# Designing a minibinder against a Kocuria VapC toxin

The target is a VapC family toxin from a type II toxin-antitoxin system of Kocuria.

Target sequence: MTSDNKRAPRFVIDTCVIVSALMGDTENDPHPKADASVFELTQGEEGKSRLVLPAIVIAELNGTGILGGTNKPQAERQKMHSAITGYLDGLHFIPAEVDWFTAQTAAALAYDHMLKPMDALIAATALTVQADALLTWDDHLLRLDGKPDFTVPVRKPVDGGGQGAFDLAGPGFDPLQN

Starting binder, 66 residues: FPKLNPAGITLALTKAYKRGKPSDGIKFDAQYAKDNKQEFADFITKKQGKEAAEKFLAAVDKILAQ

Predicted starting complex, target first:
């Protein structure tokens, strides 16, 4: 049977995918993540996928080690907070709320798979929205892939090559005109 | 302050430009791009040519003027 899929796949995005796209690769990281993360976000902005952001990821982005993993001056923390905010404002995500059912699902996942609460909530969101995949770099979430109690595929972002061009030529992008 | 990825910032700013009335966060990203103008110009020129880079930098300036 050929696919009748007339809609782009729905992907739930883990916090680390957004972080890797925003920060880029470090000079000490031999396994590049940033290009693959940017590719997946670009596909969502081009409508080739529908990116779902668990609402709790907004909180995690602002409370993670990015802002407070070292004793950073408050001015630097504010700059990073502003960059994260701008990034989230610039991109389009389908928000996914955590309701009571999702929280109960997360509790079971946290217990059964020894997941930290935020990981469990992100995974539970993928089940609740019936995602076509959960995209993550986190090995703890990746290990859910194929488990009998976790029906959503879990995979790393993939750089599909030929990154989509930034829409710098399309209608409505005319910054050189007054 | 850590170096941000030009690809990610370019994606976000290109989309935000079309919406107008930029948030404070978008203005921060635009100021970052302006402060690192040559890096962004080189990055975009390599991927999409000089005209695209000029358009992007003009969009950054228009975002900041709002």

The site combines a largely helical surface, including target A21, V38, E45, Y87 and D89, with a C-terminal loop carrying F166, L168, F173 and P175. All structures and changes in binding here are predictions, not measurements. Each design is made from, and compared with, the best design so far.

## Design 1: N5Q and F43S

Q: What do N5Q in the binder's opening loop and F43S in helix 3 do?

A: They are predicted to impair binding severely, leaving no reliable pose. Binder N5 originally hydrogen-bonds to the backbone of target A21 and L22, while F43 rests on target F166. Glutamine may overreach, and serine removes an aromatic ring. Either could be responsible, and neither is kept.

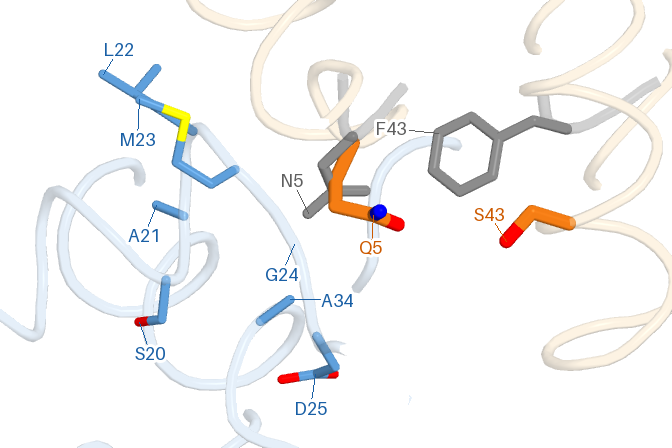
N5Q and F43S with target A21, L22, M23 and G24, showing old side chains in gray, new ones in orange and target residues in blue. Each close-up shows one of several predicted models, with close polar atoms joined by dashes; the description keeps to bonds found in a majority of the models.

## Design 2: A7V and A52S

Q: How does A7V in helix 1 fare with A52S in helix 4?

A: The pair is predicted to impair binding and is dropped. Valine keeps alanine's contact with target V38 and adds F166, while serine still touches target L168. Binder K18 loses its salt bridge to target D167. A hydroxyl may suit the greasy L168 poorly, but the mutations are not separated.

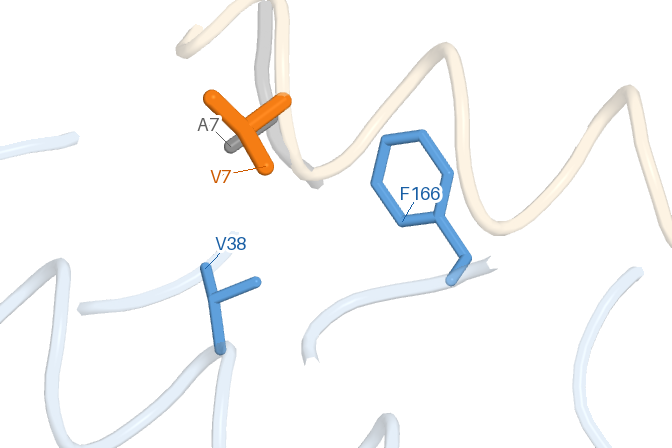
A7V with target V38 and F166.

## Design 3: A12L and K55I

Q: What follows from A12L in helix 1 and K55I in helix 4?

A: Binding is predicted to be greatly impaired, with no dependable placement, so both are discarded. Binder A12 normally sits against target Y87, and K55 against target L176. Leucine may crowd a space suited to alanine, though the branched isoleucine could also be at fault.

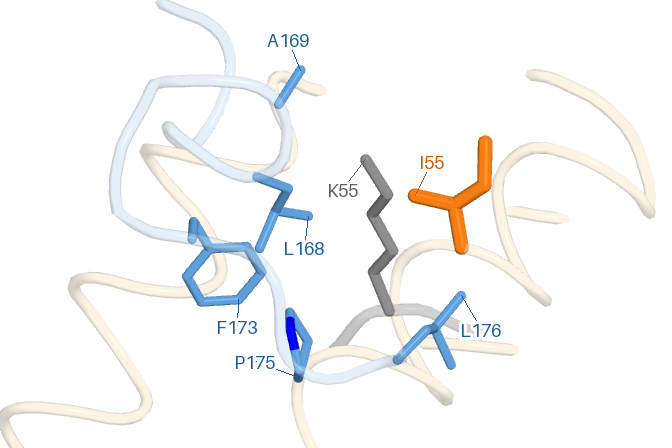
K55I laid onto the earlier design's pose, with target L168, F173, P175 and L176.

## Design 4: K47Y

Q: What does K47Y do in helix 3?

A: Alone, it is predicted to impair binding sharply, and the pose becomes uncertain. Binder K47 lies against target F166. A rigid ring may not fit where lysine's flexible chain does, even beside an aromatic partner. Lysine stays.

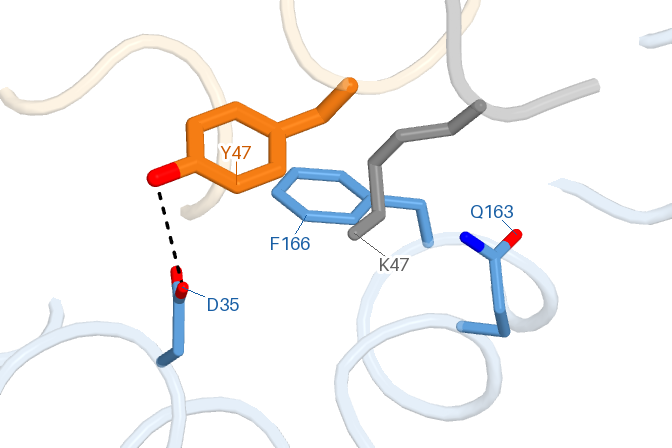
K47Y with target D35, Q163 and F166.

## Design 5: L4I and A52L

Q: What about L4I in the opening loop with A52L in helix 4?

A: Together they are predicted to impair binding heavily, giving no trustworthy complex. Binder L4 normally nestles against target L22 and M23, and A52 against target L168. Both replacements are hydrophobic, so altered branching or extra bulk is the likelier problem. Neither is retained.

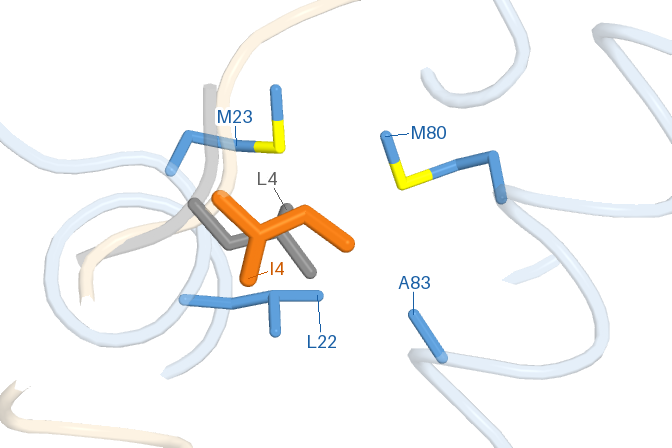
L4I with target L22, M23, M80 and A83.

## Design 6: A7E

Q: How does A7E change things in helix 1?

A: It is predicted to improve binding and is carried forward. Glutamate keeps the contact with target V38 and reaches F166, despite approaching the like charge of target D35. Binder I44 and Q48 gain contacts with target L168, while K18 loses its salt bridge. Design 2 shows the same shifts, so these contacts alone do not explain the gain.

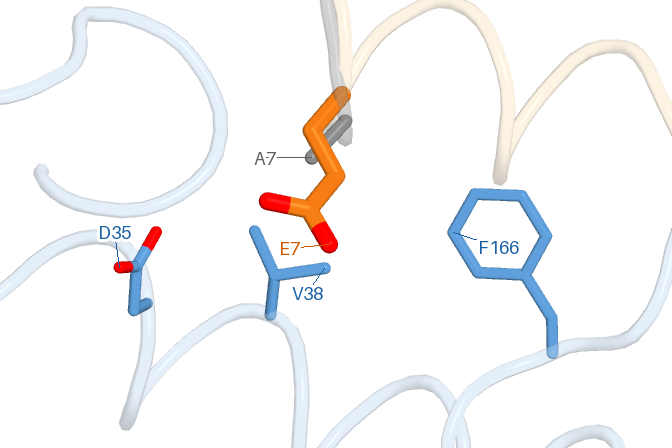
A7E with target D35, V38 and F166.

## Design 7: I26L and F56Y

Q: What is the effect of I26L in helix 2 with F56Y in helix 4?

A: These are predicted to impair binding drastically, with no credible pose, and are set aside. Binder I26 normally meets target G86 and D89, while F56 only grazes target L168 and F173. A changed shape or added hydroxyl might disturb the interface or the binder's own fold.

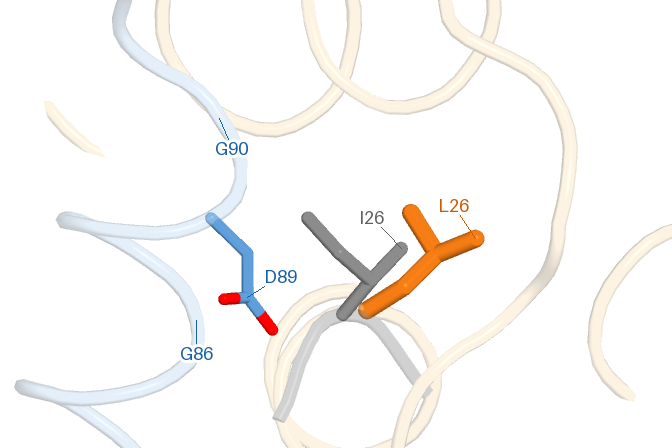
I26L with target G86, D89 and G90.

## Design 8: G8S and D29L

Q: How do G8S in helix 1 and D29L in helix 2 fare?

A: They are predicted to improve binding greatly, and both join the best design so far. Where glycine hardly touches the target, serine hydrogen-bonds to target Y87 and the backbone of A21. Leucine gives up aspartate's hydrogen bond to the target Y87 backbone but covers A83, G86 and Y87. A small polar anchor and better nonpolar packing are both plausible contributors.

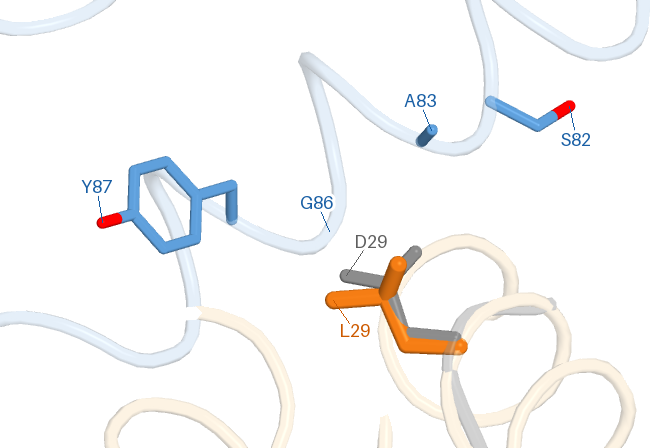
D29L with target S82, A83, G86 and Y87.

## Design 9: K3A and L29R

Q: What happens with K3A in the opening loop and L29R in helix 2?

A: The combination is predicted to impair binding severely and yields no reliable pose, so it is dropped. Binder K3 only brushes target M23, whereas L29 covers target A83, G86 and Y87. A long, charged arginine probably suits that patch poorly, though K3A may contribute.

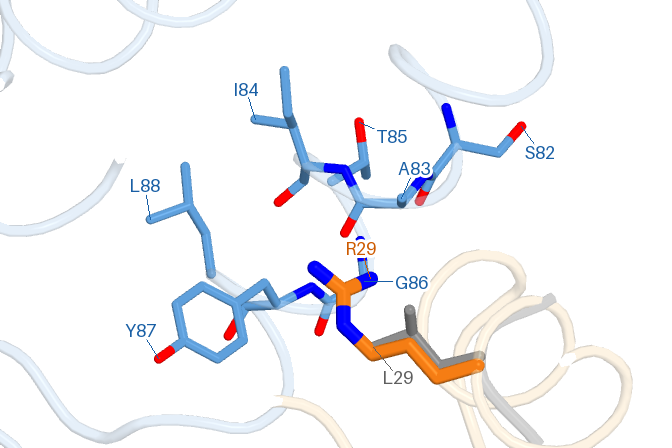
L29R laid onto the earlier design's pose, with target A83, G86 and Y87.

## Design 10: A16M

Q: What does A16M bring to helix 1?

A: It is predicted to impair binding, so alanine stays. Alanine just skims target G90, while methionine reaches target P175. However, binder K15 and R19 lose hydrogen bonds to the backbone of target E45 and G90, respectively. The larger side chain seems to unsettle its neighbours.

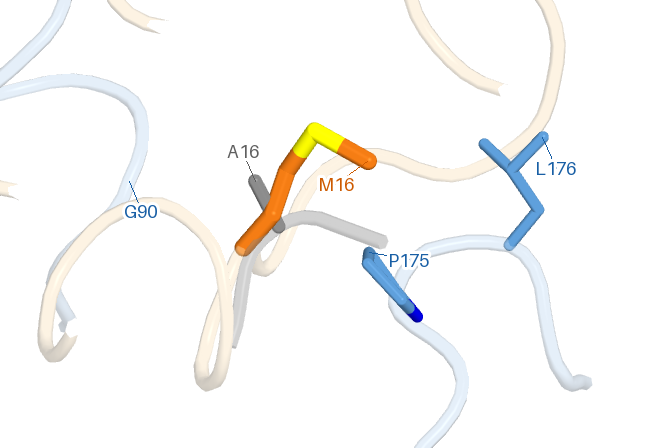
A16M with target G90, P175 and L176.

## Design 11: S8E and I44L

Q: What comes of S8E in helix 1 with I44L in helix 3?

A: Binding is predicted to be impaired, and neither is kept. Glutamate retains the hydrogen bond to target Y87 but loses the one to A21, bringing charge among nonpolar target L22 and V38. Binder L11 loses target L41 and T42, and position 44 no longer holds target L168. Either mutation could carry the cost.

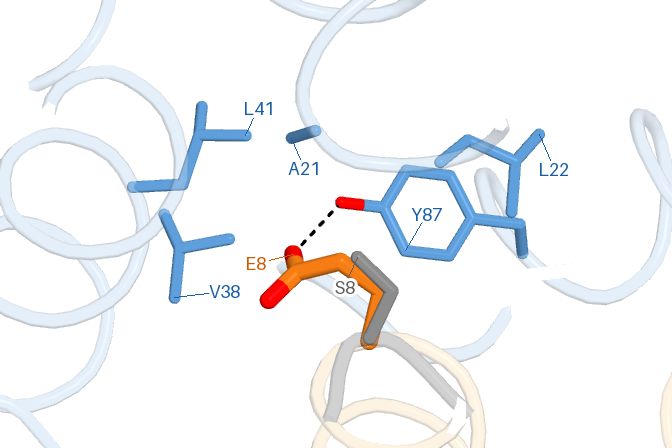
S8E with target A21, L22, V38, L41 and Y87.

## Design 12: P22N and S23T

Q: What do P22N and S23T do in the loop after helix 1?

A: They are predicted to improve binding, and both are adopted. Binder position 22 has no lasting target contact before or after. Threonine keeps serine's hydrogen bond to target D89 and adds packing. Binder K21 now bonds to the D89 backbone, while R19 trades that bond for a salt bridge with target E45. The loop may settle better through either mutation.

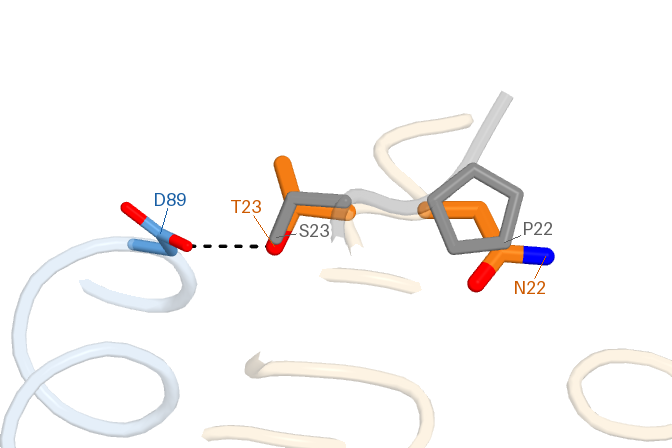
S23T and P22N with target D89.

## Design 13: F43Y and Q48Y

Q: How do F43Y and Q48Y affect helix 3?

A: They are predicted to leave binding about unchanged and are not adopted. Binder position 43 loses target F166. Y48 lies against target G164 and F166, hydrogen-bonding to the backbone of A165 instead of F166 and L168. Gains and losses may cancel along this loop.

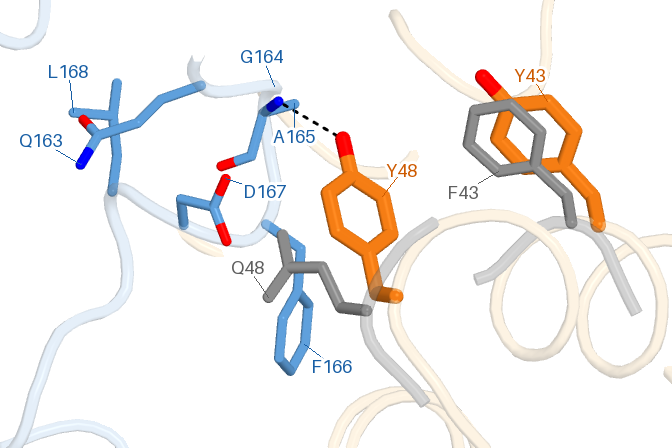
Q48Y and F43Y with target G164, A165, F166 and L168.

## Design 14: I26M and L29M

Q: What is the result of I26M and L29M in helix 2?

A: This pair is predicted to impair binding greatly and is discarded. Binder M26 still touches target D89, M29 exchanges target A83 for Y87, and L11 loses target L41. Flexible methionines may pack less firmly, but these modest shifts do not account for so large a loss.

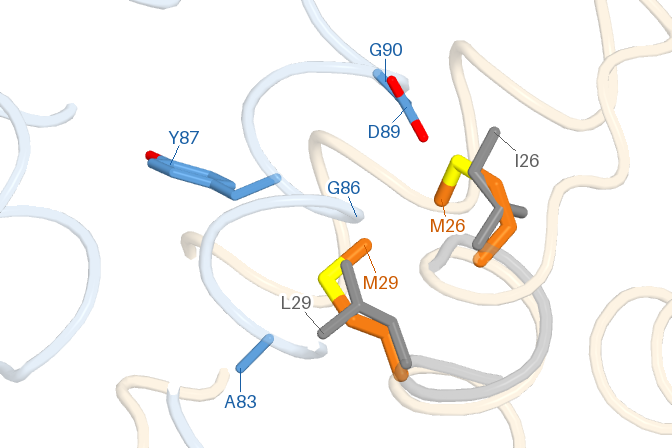
L29M and I26M with target A83, G86, Y87 and D89.

## Design 15: E7Q

Q: What does E7Q do in helix 1?

A: Predicted binding is essentially the same, so glutamate stays. Glutamine removes the like charge near target D35 and keeps V38 and F166, though not A165. The charge appears to matter little here.

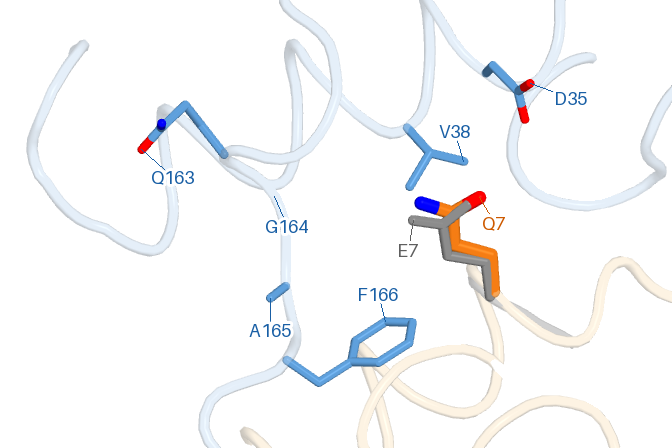
E7Q with target D35, V38, A165 and F166.

## Design 16: E7W

Q: What does E7W do in helix 1?

A: It makes no clear difference to predicted binding and is not kept. Tryptophan retains target V38 and F166, loses A165, and spreads onto D35 and F39. There seems to be room for bulk, but no reward.

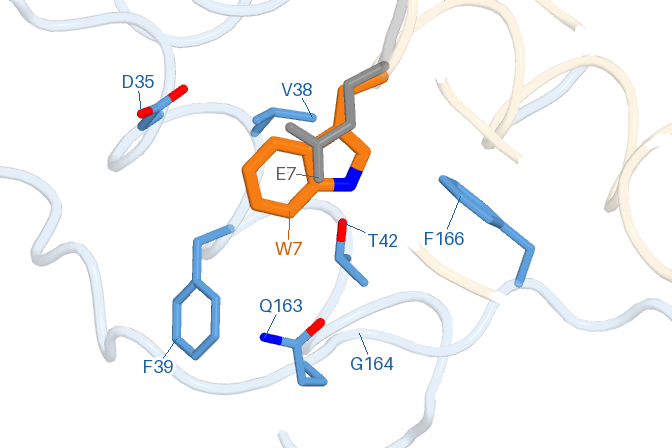
E7W with target D35, V38, F39 and F166.

## What this target wants from a binder

The best overall is design 12, carrying A7E, G8S, P22N, S23T and D29L. It has a confidently modelled interface and is predicted to bind far better than the start.

Final sequence: FPKLNPESITLALTKAYKRGKNTDGIKFLAQYAKDNKQEFADFITKKQGKEAAEKFLAAVDKILAQ

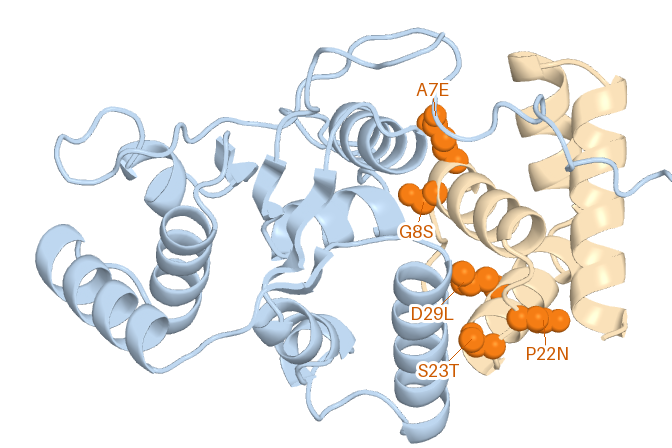
The whole final complex, with the target pale blue, the binder pale orange and side chains that differ from the start as orange spheres.

The predictions favor a small hydrogen-bonding serine at binder position 8, facing target A21 and Y87, together with leucine at 29 over target A83 and G86. They also favor N22 with T23, whose hydroxyl and methyl suit target D89. At binder position 7, beside target V38 and F166, glutamate beats alanine, and glutamine or tryptophan does about as well.

The modelled interface also rests on binder L4 and N5 around target L22, L11 against target L41 and L91, and K15 and R19 pairing with target E46 and E45. Binder Y17, K47, Q48, A52 and A59 line the target's C-terminal loop.

The predictions argue most directly against tyrosine at binder position 47 and methionine at 16. More tentatively, since these mutations come in pairs, avoid enlarging A12 or A52, reshaping L4, N5 or I26, or placing charge at 8 or 29.